# A nanobody against an Alkalibacterium flavodoxin-like protein

The target was a flavodoxin-like domain-containing protein from an unclassified Alkalibacterium, possibly one domain of a longer chain.

Target sequence: MMRTLIVYATKYGSTEKFAHLLGDKLHDDVDYLEVKSSVNKDLIHFDTIIIGGPIYMGQIRKDITSFCEDHLEMLKSKRLGLFVCGMQNEDVIKDELQSSFPSELIQQASVTAHFGGQFQFEDMSFFDKAITKKIVKISSDYSDVREETIKAFAQTMNTKVDD

Starting nanobody (VHH) sequence: QVKLEESGGGSVQAGGSLRLSCAASGHNGRLVSMGWFRQVPGKEREGVARIVPEDGDTWYADSVRDRFTISQDNAKNTVYLQMNSLKLEDTAIYYCTLQYTPAGIPLLFLNVWGQGTQVTVSS

Modelled complex:
């Protein structure tokens, strides 16, 4: 049986939501692993690994970087997809993806993508919440663009390589 | 369906030259980069050279700088790797690689690898 593991780190829950939106579109059986600290996971039973996390100040969560480094050789043997979440900036998106994962995994991955982001209310000061409510109302279009990217990512991962 | 057609490998004596080519077809979107990696059996793949078709920017591994030149023919979606002054340590399987973004999905990047071309340098 073909099995997929989605490995993610999240700060405010949005990456977890995107991981599950992605997993719902995959044809394989999907397990989820949230990386909070030094987690050692036996990956041998998974055919496909998808790894994603949030970008903050141009940097992906260190939990993801540590997971990738700790499992590097096993990950290089897997069918691999990589994603990041954060505010979209077209000028730097490629660079953010390239710097978020070990270069060996970027090279191995079938697909990499930026799923966009959400406004993170829990981190905001009282004054910033009023401004963000306006932005959230406007940002419904972000969800549509993000949804198409997640759908295309899933479609790529669902497409098997010919034997 | 994206295809990479690789050619130009083979055997050559040390100090000689070879030219690899790689033609991309079947992609519906924007080519982000093309280039080569190489792999000695039992060792990890390493980047050799890369070009960004849109602006012509190039990158080279230090071990091949000044000996290898990557170039492009954008009309044919083809890149070339001119390998001069070849050394024994250049012996490897050379894989053409392509990164592209499908039309309409600007935040998704697909990586495609060729089948590989053997380059053998002998004394």
């Amino acid at each position: 049986m073909m099995r997929t593991l989605i490995v993610y780190a999240t700060k405010y829950g949005s990456t977890e939501k995107f991981a599950h939106l992605l997993g719902d579109k995959l044809h394989d059986d999907v397990d989820y692993l949230e990386v909070k600290s030094s987690v050692n996971k036996d990956l041998i039973h998974f055919d496909t690994i998808i790894i994603g996390g949030p970008i903050y100040m141009g940097q992906i969560r260190k939990d993801i970087t540590s997971f990738c480094e700790d499992h590097l050789e096993m990950l290089k043997s897997k069918r691999l997809g990589l994603f990041v979440c954060g505010m979209q900036n077209e000028d730097v998106i490629k660079d953010e993806l390239q710097s978020s994962f070990p270069s060996e995994l970027i090279q191995q991955a079938s697909v990499t993508a930026h799923f966009g982001g959400q406004f993170q209310f829990e981190d905001m000061s009282f004054f910033d919440k009023a401004i963000t409510k306006k932005i959230v109302k406007i940002s419904s279009d972000y969800s549509d663009v993000r949804e198409e990217t997640i759908k295309a990512f899933a479609q790529t991962m669902n497409t098997k390589v010919d034997d | 369906q994206v295809k990479l057609e690789e050619s130009g490998g083979g055997s050559v004596q040390a100090g000689g030259s070879l030219r690899l080519s790689c033609a991309a077809s079947g992609h519906n979107g924007r080519l982000v980069s093309m280039g080569w990696f190489r792999q000695v059996p039992g060792k990890e793949r390493e980047g050799v050279a890369r070009i960004v078709p849109e602006d012509g920017d190039t990158w080279y591994a230090d071990s091949v700088r000044d000996r290898f030149t990557i170039s492009q023919d954008n009309a044919k979606n083809t890149v070339y790797l001119q390998m001069n002054s070849l050394k024994l340590e250049d012996t490897a399987i050379y894989y053409c690689t392509l990164q592209y973004t499908p039309a309409g999905i600007p935040l998704l990047f697909l990586n495609v690898w060729g089948q590989g071309t053997q380059v053998t340098v002998s004394s």

Residues are numbered sequentially along each chain, without an antibody numbering scheme. All structures and binding changes here were predicted by a computer model, and none was measured.

The site centered on a target strand, Val111 to His114, flanked by helices bearing Ile93, Lys94 and Leu97 on one side and Thr149, Ala152 and Phe153 on the other. The binder's CDR3 lay along that strand, with Leu107, Phe109 and Asn111 forming backbone hydrogen bonds to target His114, Thr112 and Ser110, respectively. Each variant was made from the running best, initially the starting design, and compared with it.

## The CDR3 strand

The first variant was Ile105→Trp + Phe109→Tyr. Binder Ile105 had rested against target Thr149 and Ala152, and Phe109 against target Ile93, Lys94 and Leu97. The calculation strongly disfavored the pair and yielded no reliable binding geometry. The bulky indole or the added hydroxyl may have fitted poorly, but their effects could not be separated.

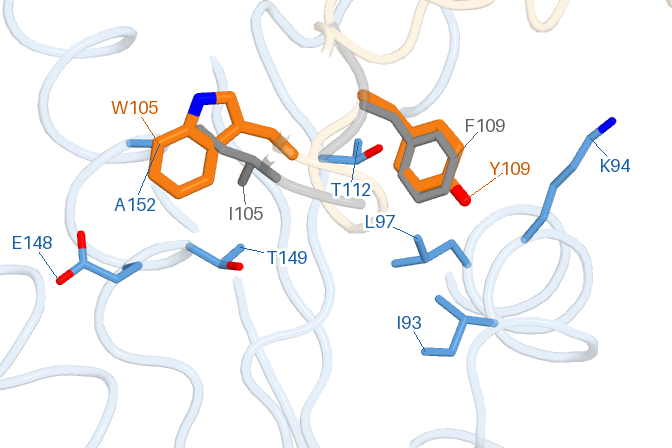
Ile105→Trp + Phe109→Tyr near target Lys94, Leu97, Thr149 and Ala152, with old side chains in gray, new ones in orange and target residues in blue. Dashes in these pictures mark polar contacts in a single prediction; the description keeps to bonds found in a majority of the models.

Leu108→Gly removed a binder side chain nestled among target Val111, Ala113, Thr149, Ala152 and Phe153. This was heavily disfavored, and the model could not place the binder with confidence. Glycine probably left that largely hydrophobic pocket empty while loosening the CDR3 backbone.

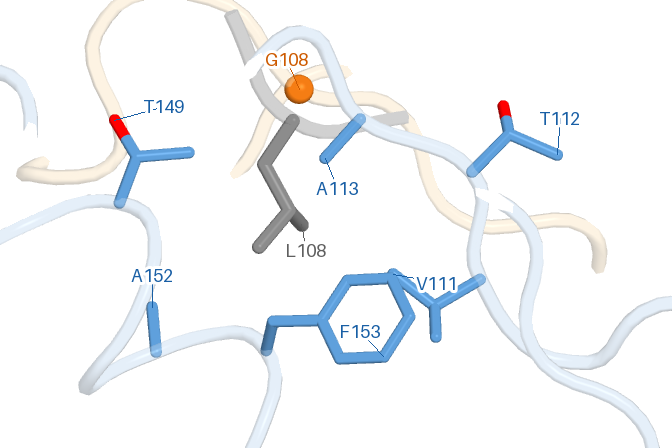
Leu108→Gly, laid onto the earlier design's pose, with target Val111, Ala113, Ala152 and Phe153.

Leu110→Ile changed the branching of a binder residue that touched target Val111 and Thr156. The calculation favored it, making it the running best. Ile110 only grazed target Ser110, Val111 and Thr156, so its contacts did not explain the gain. Elsewhere, binder Glu44 no longer lay near the like-charged target Glu104, which may have helped.

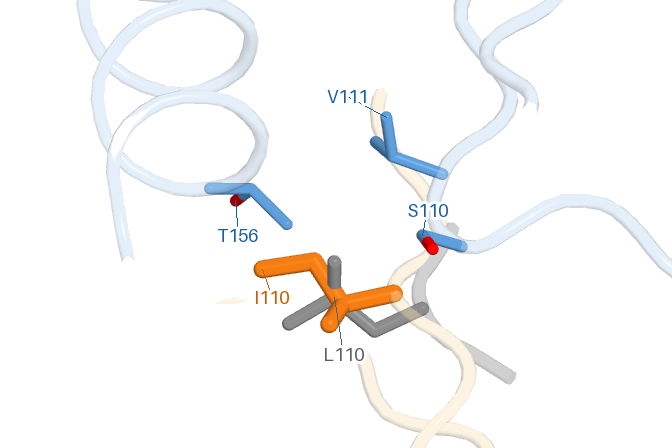
Leu110→Ile beside target Ser110, Val111 and Thr156.

Next came Leu107→Tyr, where the binder's leucine had leaned on target Ile93 and His114. This variant was favored and carried forward. Tyr107 kept the backbone bond to target His114, lay against Glu90, Ile93 and Arg146, and hydrogen-bonded to Glu90. A longer side chain with a polar tip plausibly suited this mix of hydrophobic and charged neighbors.

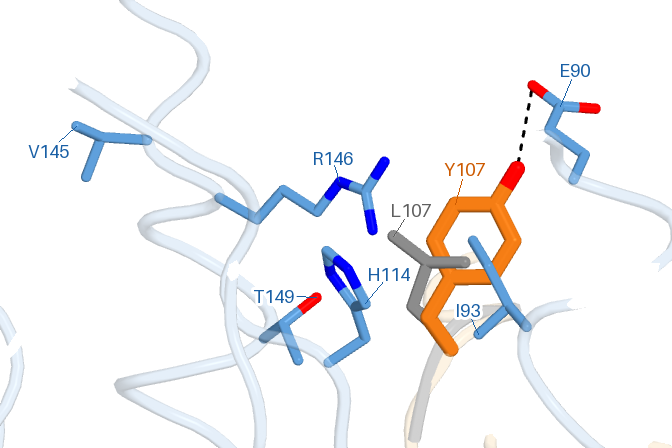
Leu107→Tyr among target Glu90, Ile93, His114 and Arg146.

## CDR3, CDR1 and the flanking helices

Ile105→Leu altered a binder residue that by then touched only target Thr149. The calculation was indifferent, and the running best stood. Leu105 shifted to target Glu148, while binder Leu108 lost contact with target Ala113. One peripheral contact seemed about as useful as another.

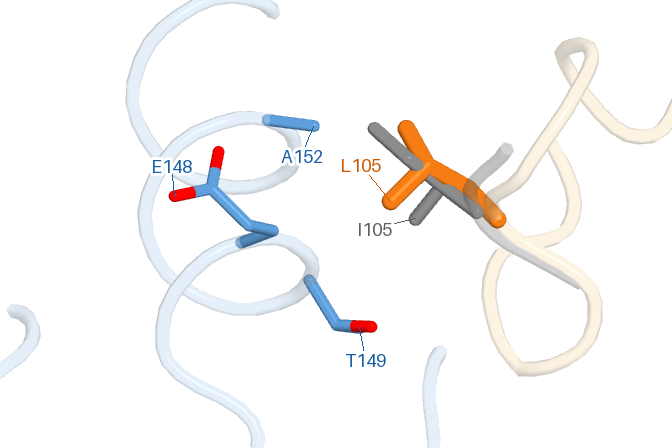
Ile105→Leu near target Glu148, Thr149 and Ala152.

Phe109→Leu exchanged the binder's aromatic ring, which lay against target Lys94 and Leu97, for a smaller aliphatic group. It was strongly disfavored. Leu109 retained both neighbors and the backbone bond to target Thr112; binder Tyr107 gained contact with target His114, and Leu108 lost target Ala113. These small shifts hardly explained so large a drop, although a flat ring may cover this surface more fully.

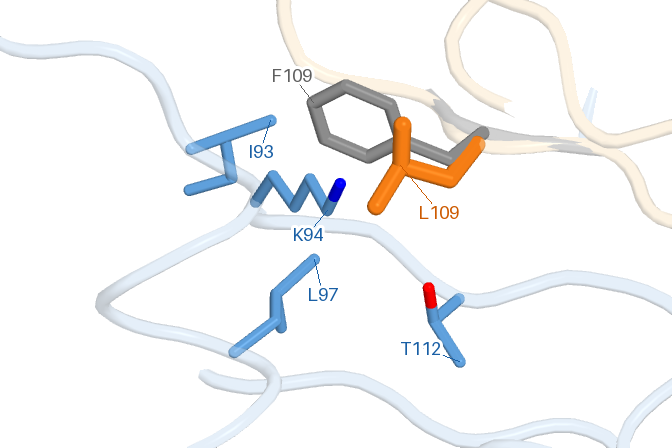
Phe109→Leu with target Ile93, Lys94, Leu97 and Thr112.

Val32→Glu + Leu108→Trp changed both a CDR1 residue touching target Lys94 and the binder's occupant of the hydrophobic pocket. The combination was disfavored by a wide margin, leaving no dependable model of the complex. Tryptophan may have been too large for the pocket, though the new charge could also have been responsible.

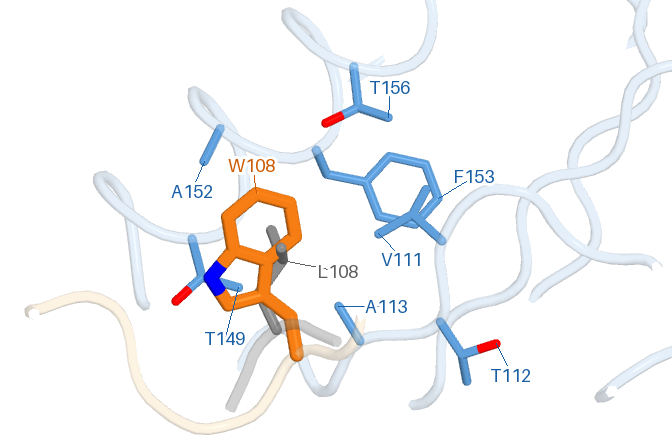
Leu108→Trp with target Val111, Ala113, Ala152 and Phe153.

In Tyr107→Trp + Ile110→Ser, the binder traded the tyrosine bonded to target Glu90 and the isoleucine skimming target Ser110, Val111 and Thr156. The calculation strongly disfavored the result. Trp107 touched target Glu90, Ile93, His114 and Arg146 but lacked the hydrogen bond to Glu90, while Ser110 made the same faint contacts as before. The cost could have come from the larger ring, from serine supporting the strand less well, or from both.

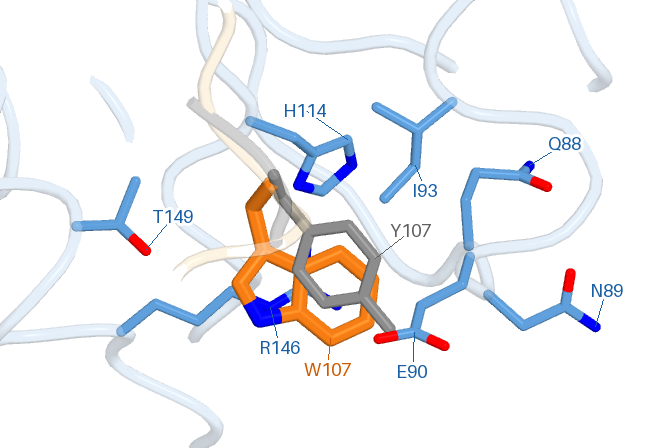
Tyr107→Trp among target Glu90, Ile93, His114 and Arg146.

Ile105→Leu + Leu108→Ile revisited the binder's contact with target Thr149 and reshaped its pocket residue. Favored by the calculation, the pair became the running best. Leu105 again met target Glu148, and Ile108 touched target Val111, Ala113, Ala152 and Phe153 but not Thr149. Binder Asn111 lost its hydrogen bond to the backbone of target Ile106. Because Ile105→Leu had been neutral alone, Ile108 was the likely source of the gain, perhaps because a beta-branched side chain suited both the strand and the pocket.

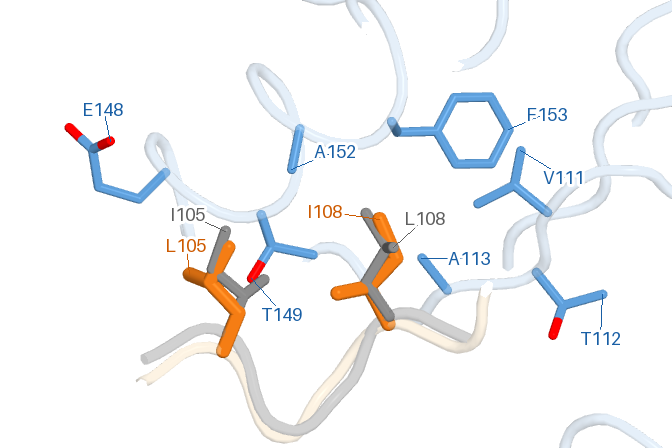
Ile105→Leu + Leu108→Ile near target Val111, Ala113, Glu148, Ala152 and Phe153.

Tyr107→Leu + Phe109→Tyr followed. Binder Tyr107 had lain against target Glu90, Ile93 and Arg146, no longer hydrogen-bonded to Glu90, and Phe109 against target Lys94 and Leu97. This variant was disfavored. Leu107 lost target Arg146 and picked up Tyr142, Tyr109 kept the phenylalanine's contacts, and binder Ile108 gained target Thr149. Undoing the earlier gain at position 107 could account for the decline, so the hydroxyl's own effect remained uncertain.

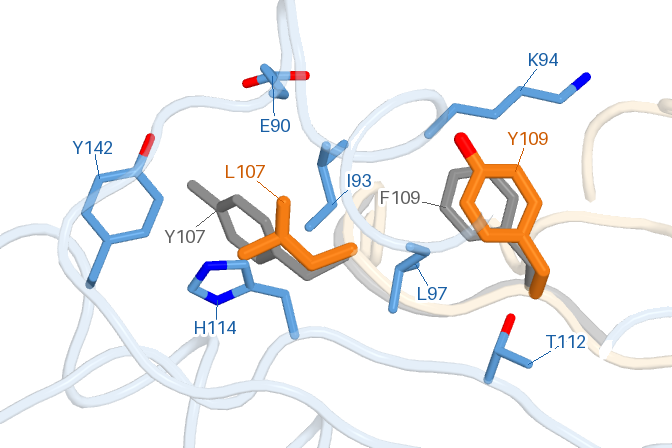
Tyr107→Leu + Phe109→Tyr with target Glu90, Ile93, Lys94, Leu97 and Tyr142.

Phe109→Leu was then tried on the updated running best, whose ring still touched target Lys94 and Leu97. The calculation disfavored it again, though less severely. Leu109 lost both side-chain contacts, keeping only its backbone bond to target Thr112. Binder Gln99 also lost a hydrogen bond to target Lys94, and binder Arg30 came close to that like charge, although Asn111 regained its bond to target Ile106. Leucine again appeared too small to stand in for the ring.

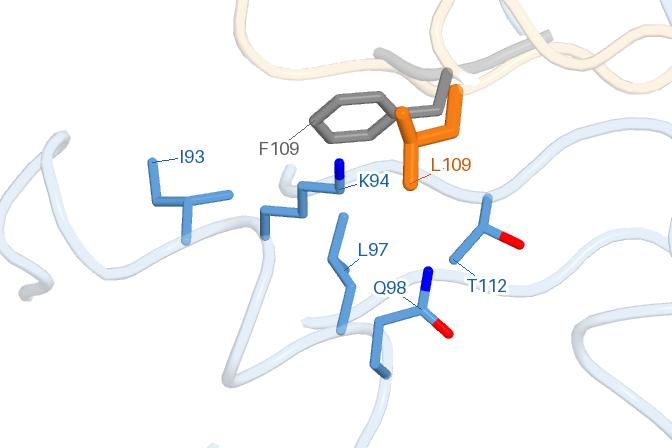
Phe109→Leu near target Lys94, Leu97, Gln98 and Thr112.

Val32→Leu + Tyr107→Arg replaced the binder residues touching target Lys94 and the Glu90, Ile93 and Arg146 patch, respectively. The pair was neither favored nor disfavored, and was not kept. Leu32 still touched target Lys94. Arg107 spanned the tyrosine's patch and added a hydrogen bond to target His114, but brought its positive charge near Arg146. Attraction and repulsion may have canceled.

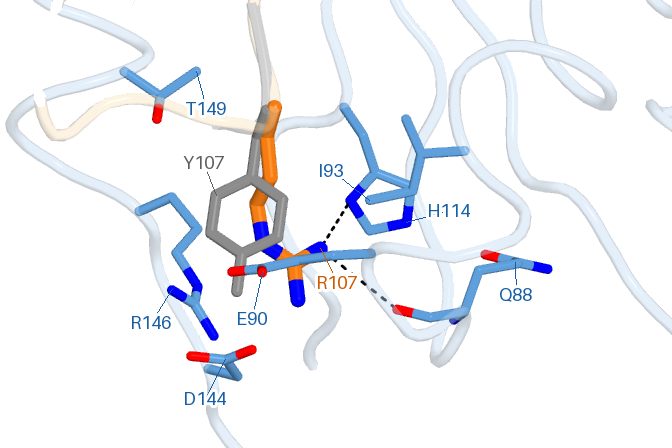
Tyr107→Arg among target Glu90, Ile93, His114 and Arg146.

## CDR2 and the edges of the site

Pro53→Leu + Asn111→Arg combined a CDR2 position that had no stable target contact with a CDR3 residue hydrogen-bonded to the backbone of target Ala109 and Ser110. The calculation favored this variant, and both replacements were kept. Arg111 preserved those bonds, added one to the backbone of target Gln107, and stretched along Gln107 to Ser110. Binder Arg50 also gained a hydrogen bond to target Gln107, and Phe37 a contact with target Gln108. Arginine's reach toward backbone carbonyls offered the likelier explanation, since Leu53 made no lasting contact, but neither replacement was tested alone.

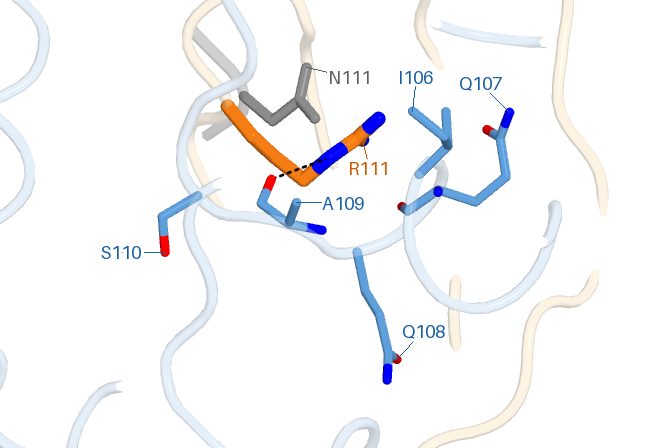
Asn111→Arg beside target Gln107, Gln108, Ala109 and Ser110.

Val52→Asp put a negative charge at another CDR2 position without a persistent target partner. It was favored and became the running best. Asp52 formed a salt bridge with target Lys94, as did the binder's existing Glu54. The acidic pair probably complemented the lysine's charged tip while binder Phe109 covered its hydrocarbon stem.

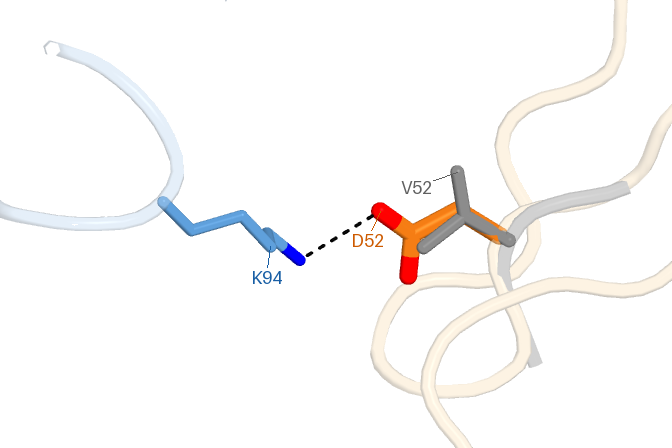
Val52→Asp with target Lys94.

Leu105→Asn made the binder residue touching target Glu148 polar. The calculation showed no real preference, so leucine stayed. Asn105 hydrogen-bonded to target Thr149 and the backbone of Glu148. At an edge position, such bonds may merely replace bonds to water.

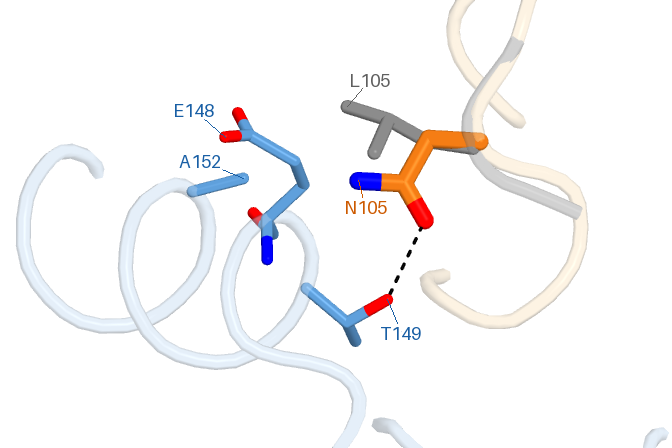
Leu105→Asn near target Glu148, Thr149 and Ala152.

Ile110→Gln placed an amide where the binder had only brushed target Ser110, Val111 and Thr156. Predicted binding was essentially unchanged, and isoleucine was retained. Gln110 gained a hydrogen bond to target Thr156, suggesting that this position could accept a polar group without profiting from it.

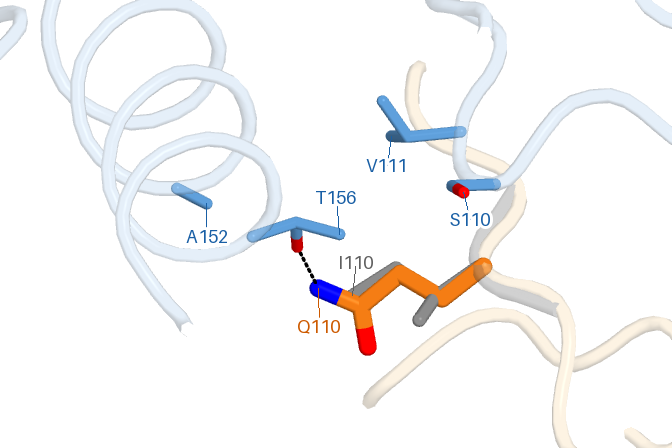
Ile110→Gln near target Ser110, Val111 and Thr156.

## The assembled interface

The overall best design carried Val52→Asp + Pro53→Leu + Ile105→Leu + Leu107→Tyr + Leu108→Ile + Leu110→Ile + Asn111→Arg. The calculation strongly favored it over the start and predicted its interface with confidence.

Final sequence: QVKLEESGGGSVQAGGSLRLSCAASGHNGRLVSMGWFRQVPGKEREGVARIDLEDGDTWYADSVRDRFTISQDNAKNTVYLQMNSLKLEDTAIYYCTLQYTPAGLPYIFIRVWGQGTQVTVSS

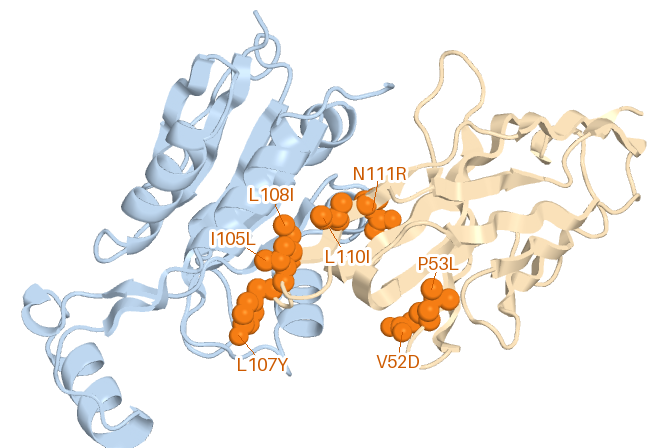
The whole final complex, with the target in pale blue, the binder in pale orange and side chains that differ from the start as orange spheres.

The predictions favored a CDR3 paired backbone to backbone with target Ser110, Thr112 and His114, and anchored by two hydrophobic side chains. Binder position 108 did best with a medium-sized aliphatic residue, apparently isoleucine, in the pocket of target Val111, Ala113, Ala152 and Phe153. Position 109 did best with phenylalanine against target Lys94 and Leu97.

Around that core, the model preferred tyrosine over leucine at binder position 107, facing target Glu90, Ile93 and Arg146, and aspartate at 52 opposite target Lys94. Arginine at binder position 111, favored together with Leu53, reached the target backbone at Gln107 and Ala109. Binder positions 105 and 110 tolerated asparagine and glutamine, respectively, but the added hydrogen bonds brought no predicted gain.

The clearest choices to avoid were glycine at binder position 108 and leucine at 109. Tryptophan at 105, 107 or 108, tyrosine at 109, glutamate at 32 and serine at 110 appeared only in disfavored pairs, so the predictions argue against them less firmly.